The target was an RCK C-terminal domain-containing protein from Sirenicapillariaceae.

Target sequence: MMHREKPTAVSIRVCFKSCYCGIRLRDIVLPEECQMLGLVRGNNVIFVSENPEVKCDDVLLAVAINPMYSPELQLCLKKLKPLSVSQISK

Starting nanobody, numbered sequentially along the chain: QVQLVETGGGLVQAGGSLRLSCAASGRTSSINAMAWFRQAPGTEREFVALIFWVGPTAYADSVKGRFVISRDNDKNMAYLQMNSLKSEDTAIYYCGASVRQRTGRISIEKMYDYWGQGTQVTVSS

In silico complex, binder last:
Amino acid sequence: MMHREKPTAVSIRVCFKSCYCGIRLRDIVLPEECQMLGLVRGNNVIFVSENPEVKCDDVLLAVAINPMYSPELQLCLKKLKPLSVSQISK
Amino acid sequence: QVQLVETGGGLVQAGGSLRLSCAASGRTSSINAMAWFRQAPGTEREFVALIFWVGPTAYADSVKGRFVISRDNDKNMAYLQMNSLKSEDTAIYYCGASVRQRTGRISIEKMYDYWGQGTQVTVSS
């Protein structure tokens, strides 16, 4: 097994109106062959194992393990529309 | 058993650019993150930029949009491209490396197991 290609990284800051605000990190749906690493909040790295709720100004850290999915990962994490309450389903 | 050596510091005029390099040697296969910090006289050491081995990056707000961290895994190098330099960027810049697998929550300053000796960057008006 020889892997010469590097995974492609995406880092994105959560804005106040982001649909990811208030959602737990593991609940963010990612494209195929992508993984969430964690987030940076202030002076801390919080890894996905802690499964924090995402807050505004967090920097999400994710990886497209297969580089072919990097554009989809970027689009997924750069959502500009807030989710409606009905889409979240309690 | 990782040694880190920073290079590329120097004197530069405001608005200019510099590129710092951090060469890792020793047991480099265990490195999973590298970072740059800086410290100016009379101040606390300050986070600048972080890159995980798998690629994600993070930046201090004061440098975002002006500095770019990168790495060359084949050469065990991390780089800091510093553009649009200001006098307040004057500091000793330190490279740090993490070799422990981490979970949970950790402060950015406490992630690093090894440090370089630092390289001076001086930005003149």
């Amino acid at each position: 097994m020889m892997h010469r290609e590097k995974p492609t990284a995406v880092s994105i800051r959560v804005c106040f109106k982001s649909c990811y605000c208030g959602i737990r990190l593991r609940d963010i749906v990612l494209p195929e062959e992508c993984q969430m690493l964690g987030l940076v909040r202030g002076n801390n790295v919080i890894f996905v194992s802690e499964n924090p709720e995402v807050k505004c100004d967090d920097v999400l850290l994710a990886v497209a393990i297969n580089p072919m999915y990097s554009p989809e990962l970027q689009l997924c994490l750069k959502k500009l529309k807030p989710l409606s309450v009905s889409q979240i389903s309690k | 058993q990782v040694q880190l050596v920073e290079t590329g510091g120097g004197l530069v005029q405001a608005g200019g650019s510099l590129r710092l390099s951090c060469a890792a040697s020793g047991r480099t296969s265990s490195i999973n993150a590298m970072a740059w910090f800086r410290q100016a006289p009379g101040t606390e050491r300050e986070f600048v930029a972080l890159i995980f081995w798998v690629g994600p990056t993070a930046y201090a707000d004061s440098v975002k949009g002006r500095f770019v961290i990168s790495r060359d895994n084949d050469k065990n190098m991390a780089y800091l491209q510093m553009n649009s330099l200001k006098s307040e960027d004057t500091a000793i810049y330190y490279c740090g490396a993490s070799v422990r697998q981490r979970t949970g929550r950790i402060s950015i300053e406490k992630m690093y197991d090894y440090w370089g000796q630092g390289t001076q960057v001086t930005v003149s008006s």

All structures and binding effects described here were computed and would need testing at the bench.

The first variant changed binder Arg102 to Met, Gly104 to Arg and Arg105 to Lys, and was predicted to destabilize the complex greatly. In the starting CDR3 loop, the arginines lay against target Phe47 and Ile46, while the Gly104 backbone hydrogen-bonded to target Phe47 and Ser49. The variant could not be placed reliably. A large side chain at 104 may have obstructed that close backbone approach.

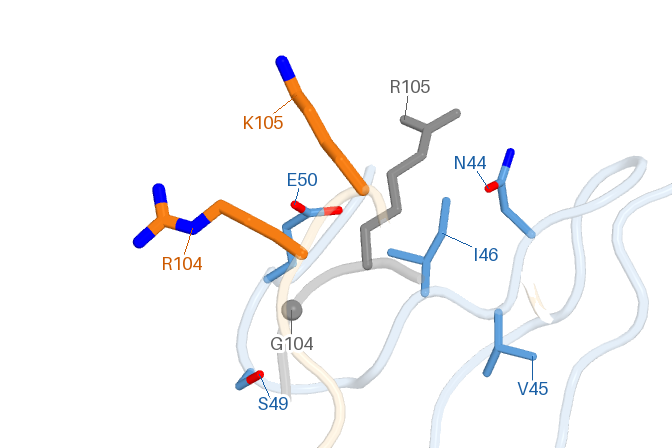
Gly104 to Arg and Arg105 to Lys, overlaid on the earlier pose near target Ile46 and Ser49, with old side chains gray, new ones orange and target residues blue. The close-ups each come from a single predicted structure, whose polar contacts are dashed; the discussion ignores those that don't recur across predictions.

Changing Phe52 to Tyr, Pro56 to Leu, Arg102 to Tyr and Gly104 to Leu gave much lower predicted affinity. Binder Phe52 and Pro56, in CDR2, had covered a nonpolar target patch including Leu37, Leu61 and Val63. No dependable binding mode remained, perhaps because of added bulk there or the loss of Gly104.

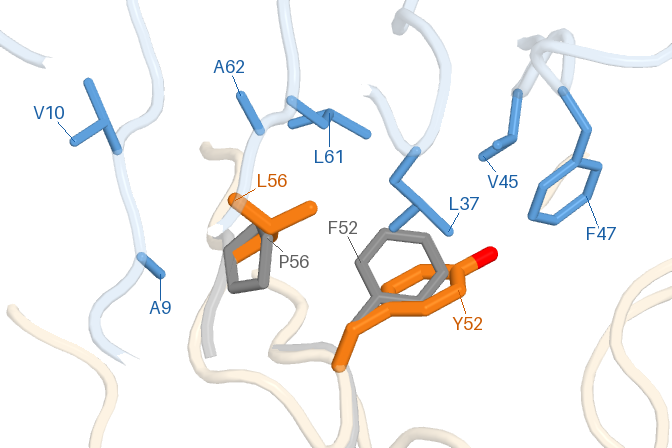
Pro56 to Leu and Phe52 to Tyr, overlaid on the earlier pose near target Ala9, Leu37 and Leu61.

The combination of Val54 to Asp, Pro56 to Ala, Arg102 to Tyr and Glu109 to Thr was computed to be highly unfavorable. Binder Val54 and Pro56 had both rested on target Val63. The new contacts were uncertain, but a carboxylate and a smaller side chain would plausibly cover this hydrophobic surface poorly.

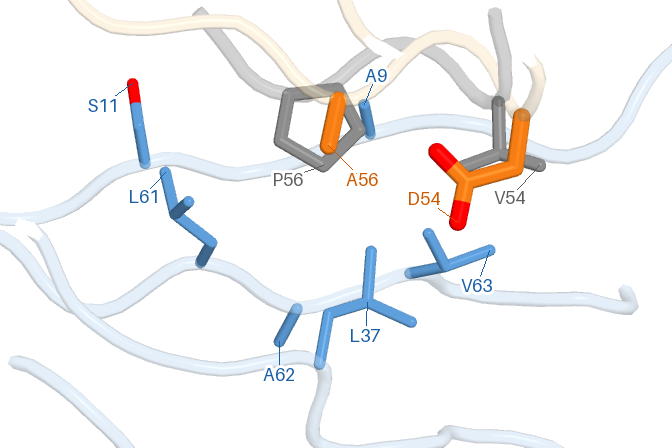
Pro56 to Ala and Val54 to Asp near target Ala9, Leu61 and Val63.

With Ile106 to Ser and Ile108 to Glu, predicted affinity fell steeply. The original residues paired their backbones with target Val45 and Asn43, respectively, and the variant had no well-defined placement. Isoleucine favors an extended backbone and can shield hydrogen bonds from water, so polar replacements may have weakened this pairing.

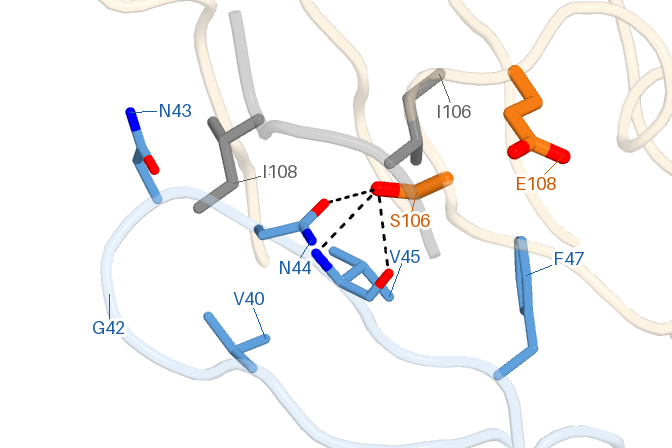
Ile106 to Ser and Ile108 to Glu beside target Asn43, Asn44 and Val45.

Next, Met34 to Val, Ser98 to Thr and Gln101 to Leu were together predicted to destabilize the complex severely. None of these binder residues had consistently touched the target, so contacts did not explain why the binding mode became uncertain. An indirect effect on loop shape was possible.

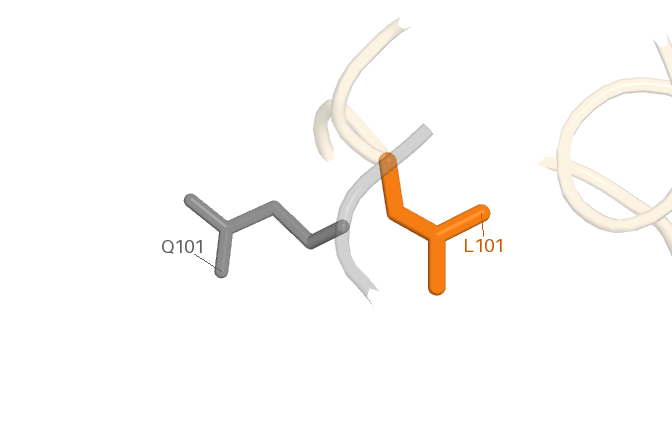
Gln101 to Leu, overlaid on the earlier pose, with no target residue near enough to draw.

A variant carrying Leu50 to Arg, Gly55 to Arg, Arg102 to Glu and Ile106 to Tyr had far lower predicted affinity. Binder Leu50 and Gly55 had only grazed target Val45 and Ala9. Long, charged arginines may have fitted badly beside those nonpolar residues, although four edits and an unreliable model left the cause open.

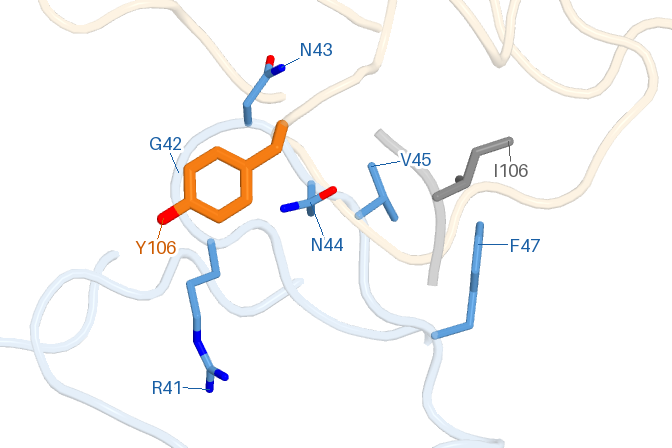
Ile106 to Tyr, overlaid on the earlier pose near target Val45 and Phe47.

The edits Ala58 to Met, Ser107 to Asp and Glu109 to Ser were computed to be unfavorable. Met58 kept alanine's contact with target Val40, and the Asp107 backbone gained a hydrogen bond to target Asn44. However, binder Phe52, Pro56 and Ile108 lost their respective contacts with target Phe47, Leu61 and Asn44. The lost packing apparently outweighed the new bond.

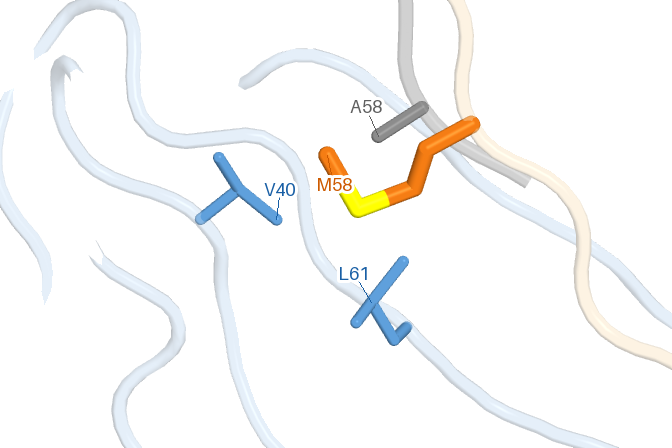
Ala58 to Met near target Val40 and Leu61.

Predicted affinity was much lower after Thr57 to Tyr, Ile106 to Met, Ser107 to Asp and Ile108 to Asn. The backbone of binder Thr57 had bonded to target Ser11, and Ile108 had lain along target Asn43 and Asn44. No trustworthy arrangement emerged, possibly because both binding loops were disturbed at once.

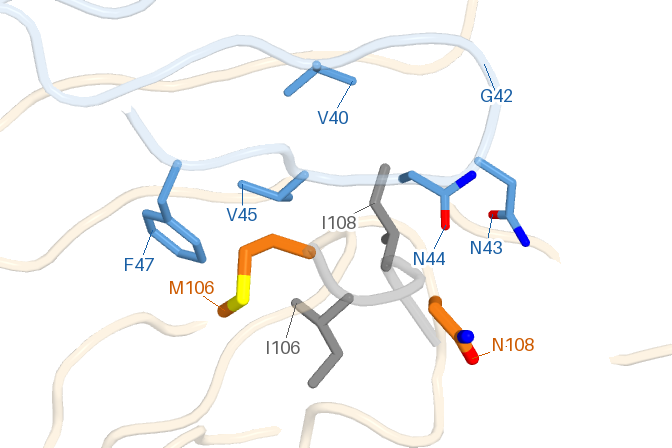
Ile108 to Asn and Ile106 to Met, overlaid on the earlier pose near target Asn43 and Val45.

Combining Phe52 to Trp, Ser107 to Asn and Ile108 to Leu was predicted to be strongly destabilizing. Binder Phe52 had sat among target Leu37, Val45, Phe47 and Leu61, where tryptophan may have been too large. Leucine also branches differently from isoleucine, which could have mattered beside target Asn43. The model was too uncertain to distinguish these explanations.

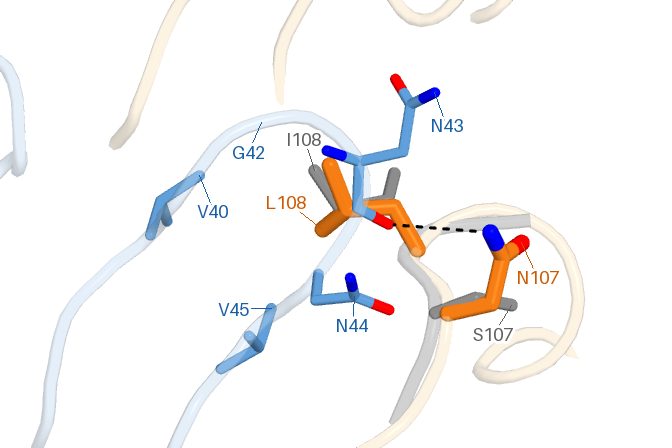
Ile108 to Leu and Ser107 to Asn beside target Asn43 and Asn44.

The pair Val54 to Leu and Arg105 to Gln lowered predicted affinity. Both kept their old partners, while Leu54 also reached target Leu37 and Gln105 reached target Asn44. Elsewhere, binder Thr103 met target Ser49, but binder Ala58 parted from target Val40. These mostly added contacts offered no clear explanation for the decline.

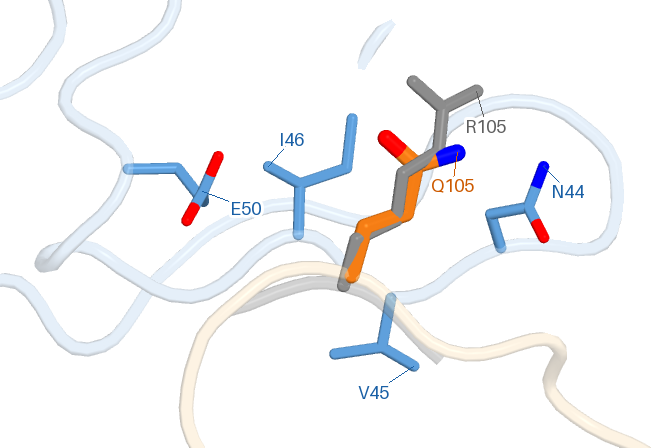
Arg105 to Gln near target Asn44 and Ile46.

Introducing Phe52 to Arg, Arg105 to Lys and Ser107 to Thr was computed to be very unfavorable. The variant found no convincing fit. The likeliest cause, though not isolated, was replacing the ring that met target Leu37 and Leu61 with a charged group that is costly to remove from water.

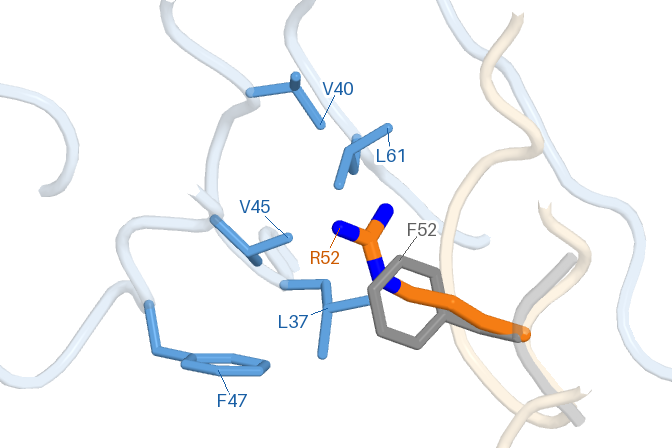
Phe52 to Arg, overlaid on the earlier pose among target Leu37, Val45, Phe47 and Leu61.

Thr57 to Ala with Ile106 to Asn reduced predicted affinity sharply. Both original residues had made backbone hydrogen bonds, to target Ser11 and Val45 respectively. The replacements could in principle make the same bonds, yet the binding mode became unclear, suggesting that one or both side chains had helped position the backbone.

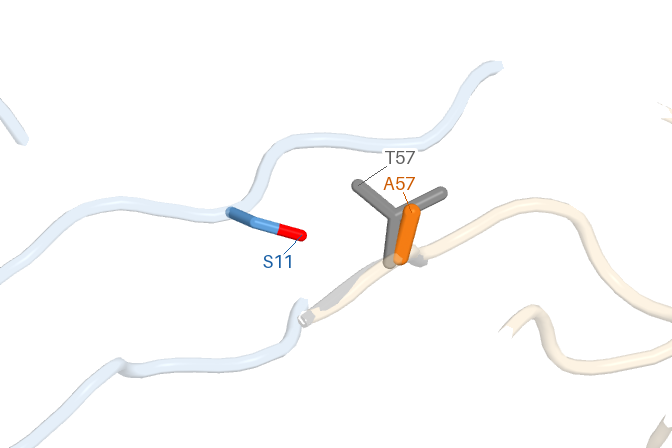
Thr57 to Ala, overlaid on the earlier pose beside target Ser11.

Together, Leu50 to Phe, Phe52 to Met, Arg102 to Ile and Ile108 to Asn were predicted to destabilize the complex markedly. Binder positions 50 and 52 both bordered target Val45, so reshaping them may have spoiled their fit, as may losing Ile108 beside target Asn43. New contacts could not be assigned, and the starting sequence remained the working design.

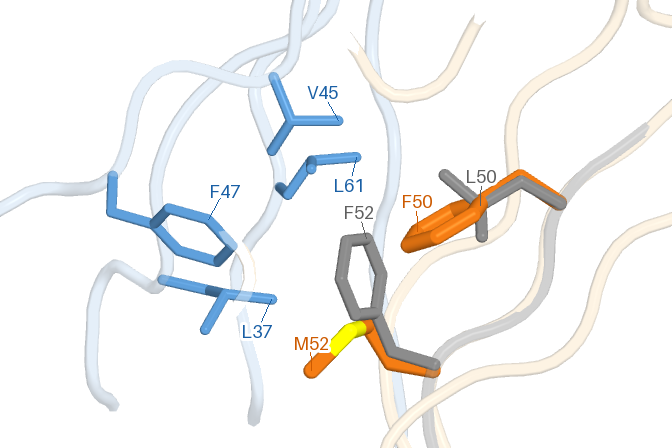
Phe52 to Met and Leu50 to Phe, overlaid on the earlier pose near target Val45 and Phe47.

With Arg102 to Leu, Ile106 to Trp, Glu109 to Asp and Lys110 to Glu, predicted affinity was higher. Leu102 kept the contact with target Phe47 and added target Leu37. Trp106 preserved the backbone bond to target Val45 while also reaching Phe47. Binder Asp109 and Thr103 gained hydrogen bonds to target Asn43 and Ser49, respectively, and Glu110 had no steady partner.

Binder Ala58 and Met111 lost their packing, while binder Lys64 no longer lay near the like-charged target Arg13. Better hydrophobic coverage of target Phe47 plausibly helped, although no edit could be credited alone. All four entered the working design.

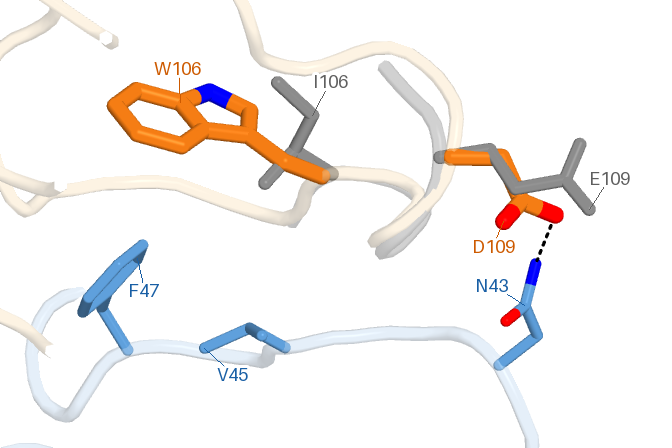
Ile106 to Trp and Glu109 to Asp near target Asn43, Val45 and Phe47.

On this background, Ser107 to Arg and Tyr112 to Leu were computed to be favorable. Arg107, like serine, only brushed target Asn43 and Asn44, and position 112 made no lasting contact before or after. The benefit may have been indirect: binder Ala58 regained target Val40, and binder Met111 met target Phe47. Meanwhile, binder Asp109 lost its hydrogen bond and binder Lys64 again approached target Arg13. Both edits were kept.

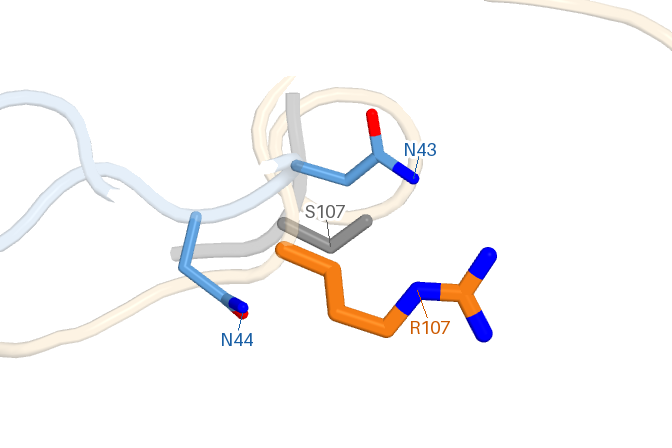
Ser107 to Arg beside target Asn43 and Asn44.

Changing Phe52 to Leu, Val99 to Thr and Asp109 to Glu was predicted to stabilize the complex. Leu52 still met target Leu37, Phe47 and Leu61 but no longer Val45, and binder Leu102 lost its contact with target Leu37. Positions 99 and 109 had no steady partners in either design. An aromatic ring thus seemed unnecessary at 52, although the contacts did not explain the gain. All three edits were carried forward.

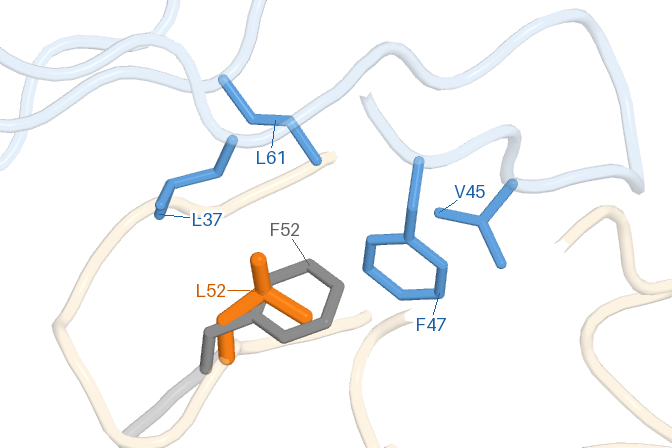
Phe52 to Leu among target Leu37, Val45, Phe47 and Leu61.

The pair Gly55 to Pro and Leu102 to Ile gave much lower predicted affinity than the working design. Pro55 made fuller contact with target Ala9 and Ile102 still met target Phe47, but binder Pro56 lost target Val63. Proline may have distorted CDR2 by restricting a previously flexible backbone, though the altered branching at 102 could also have contributed. Neither edit was kept.

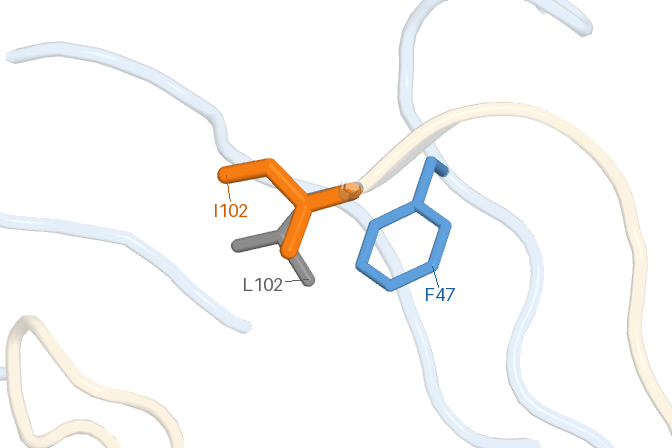
Leu102 to Ile beside target Phe47.

A variant with Val54 to Gln, Arg107 to Ser, Ile108 to Thr and Met111 to Ile was computed to be unfavorable. Position 54 exchanged target Val63 for Leu37, and position 107 lost a backbone hydrogen bond that the working design by then made to target Asn44. Thr108 added a hydrogen bond to the backbone of target Asn43 but lost contact with target Val45, while Ile111 retained methionine's partners. The added polarity apparently failed to repay the lost interactions, and the edits were dropped.

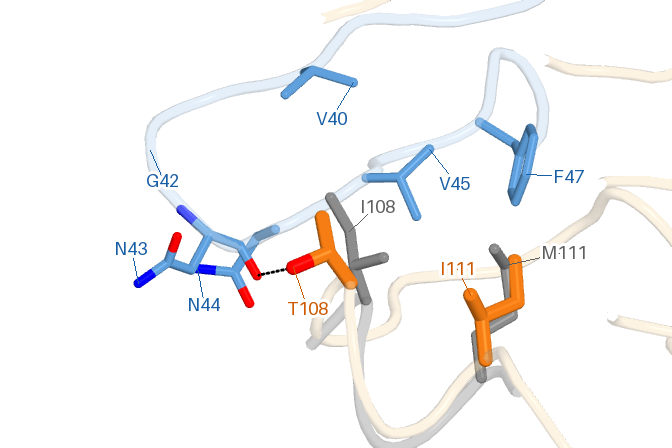
Ile108 to Thr and Met111 to Ile near target Asn43, Val45 and Phe47.

The best design overall carried Phe52 to Leu, Val99 to Thr, Arg102 to Leu, Ile106 to Trp, Ser107 to Arg, Lys110 to Glu and Tyr112 to Leu, with position 109 back at its original Glu. Its predicted affinity was far higher than that of the starting nanobody, and its interface was modelled with confidence.

Final sequence: QVQLVETGGGLVQAGGSLRLSCAASGRTSSINAMAWFRQAPGTEREFVALILWVGPTAYADSVKGRFVISRDNDKNMAYLQMNSLKSEDTAIYYCGASTRQLTGRWRIEEMLDYWGQGTQVTVSS

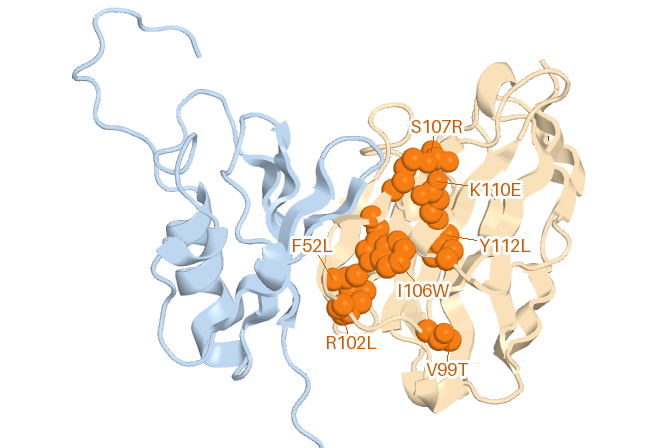
The final complex, with the target pale blue, the binder pale orange and side chains that differ from the start as orange spheres.

For this target, the predictions favored a binder that paired its CDR3 backbone with a target strand and covered the adjoining hydrophobic surface. Binder Gly104, Trp106 and Ile108 bonded to the backbones of target Phe47, Val45 and Asn43, supported by hydrogen bonds from binder Thr57, Thr103 and Arg107. Nonpolar side chains at binder Leu52, Leu102, Trp106 and Met111 gathered around target Phe47. Compact ones at binder Val54, Pro56 and Ala58 covered the target patch that included Val40, Leu61 and Val63.

The predictions also favored keeping glycine at binder positions 55 and 104 and isoleucine at 108. They went against variants with charge or larger rings at 52, polar residues at 54 or 108, or small polar residues at 106. Because every variant combined edits, these preferences remained inferences, and an added contact alone was no assurance of higher predicted affinity.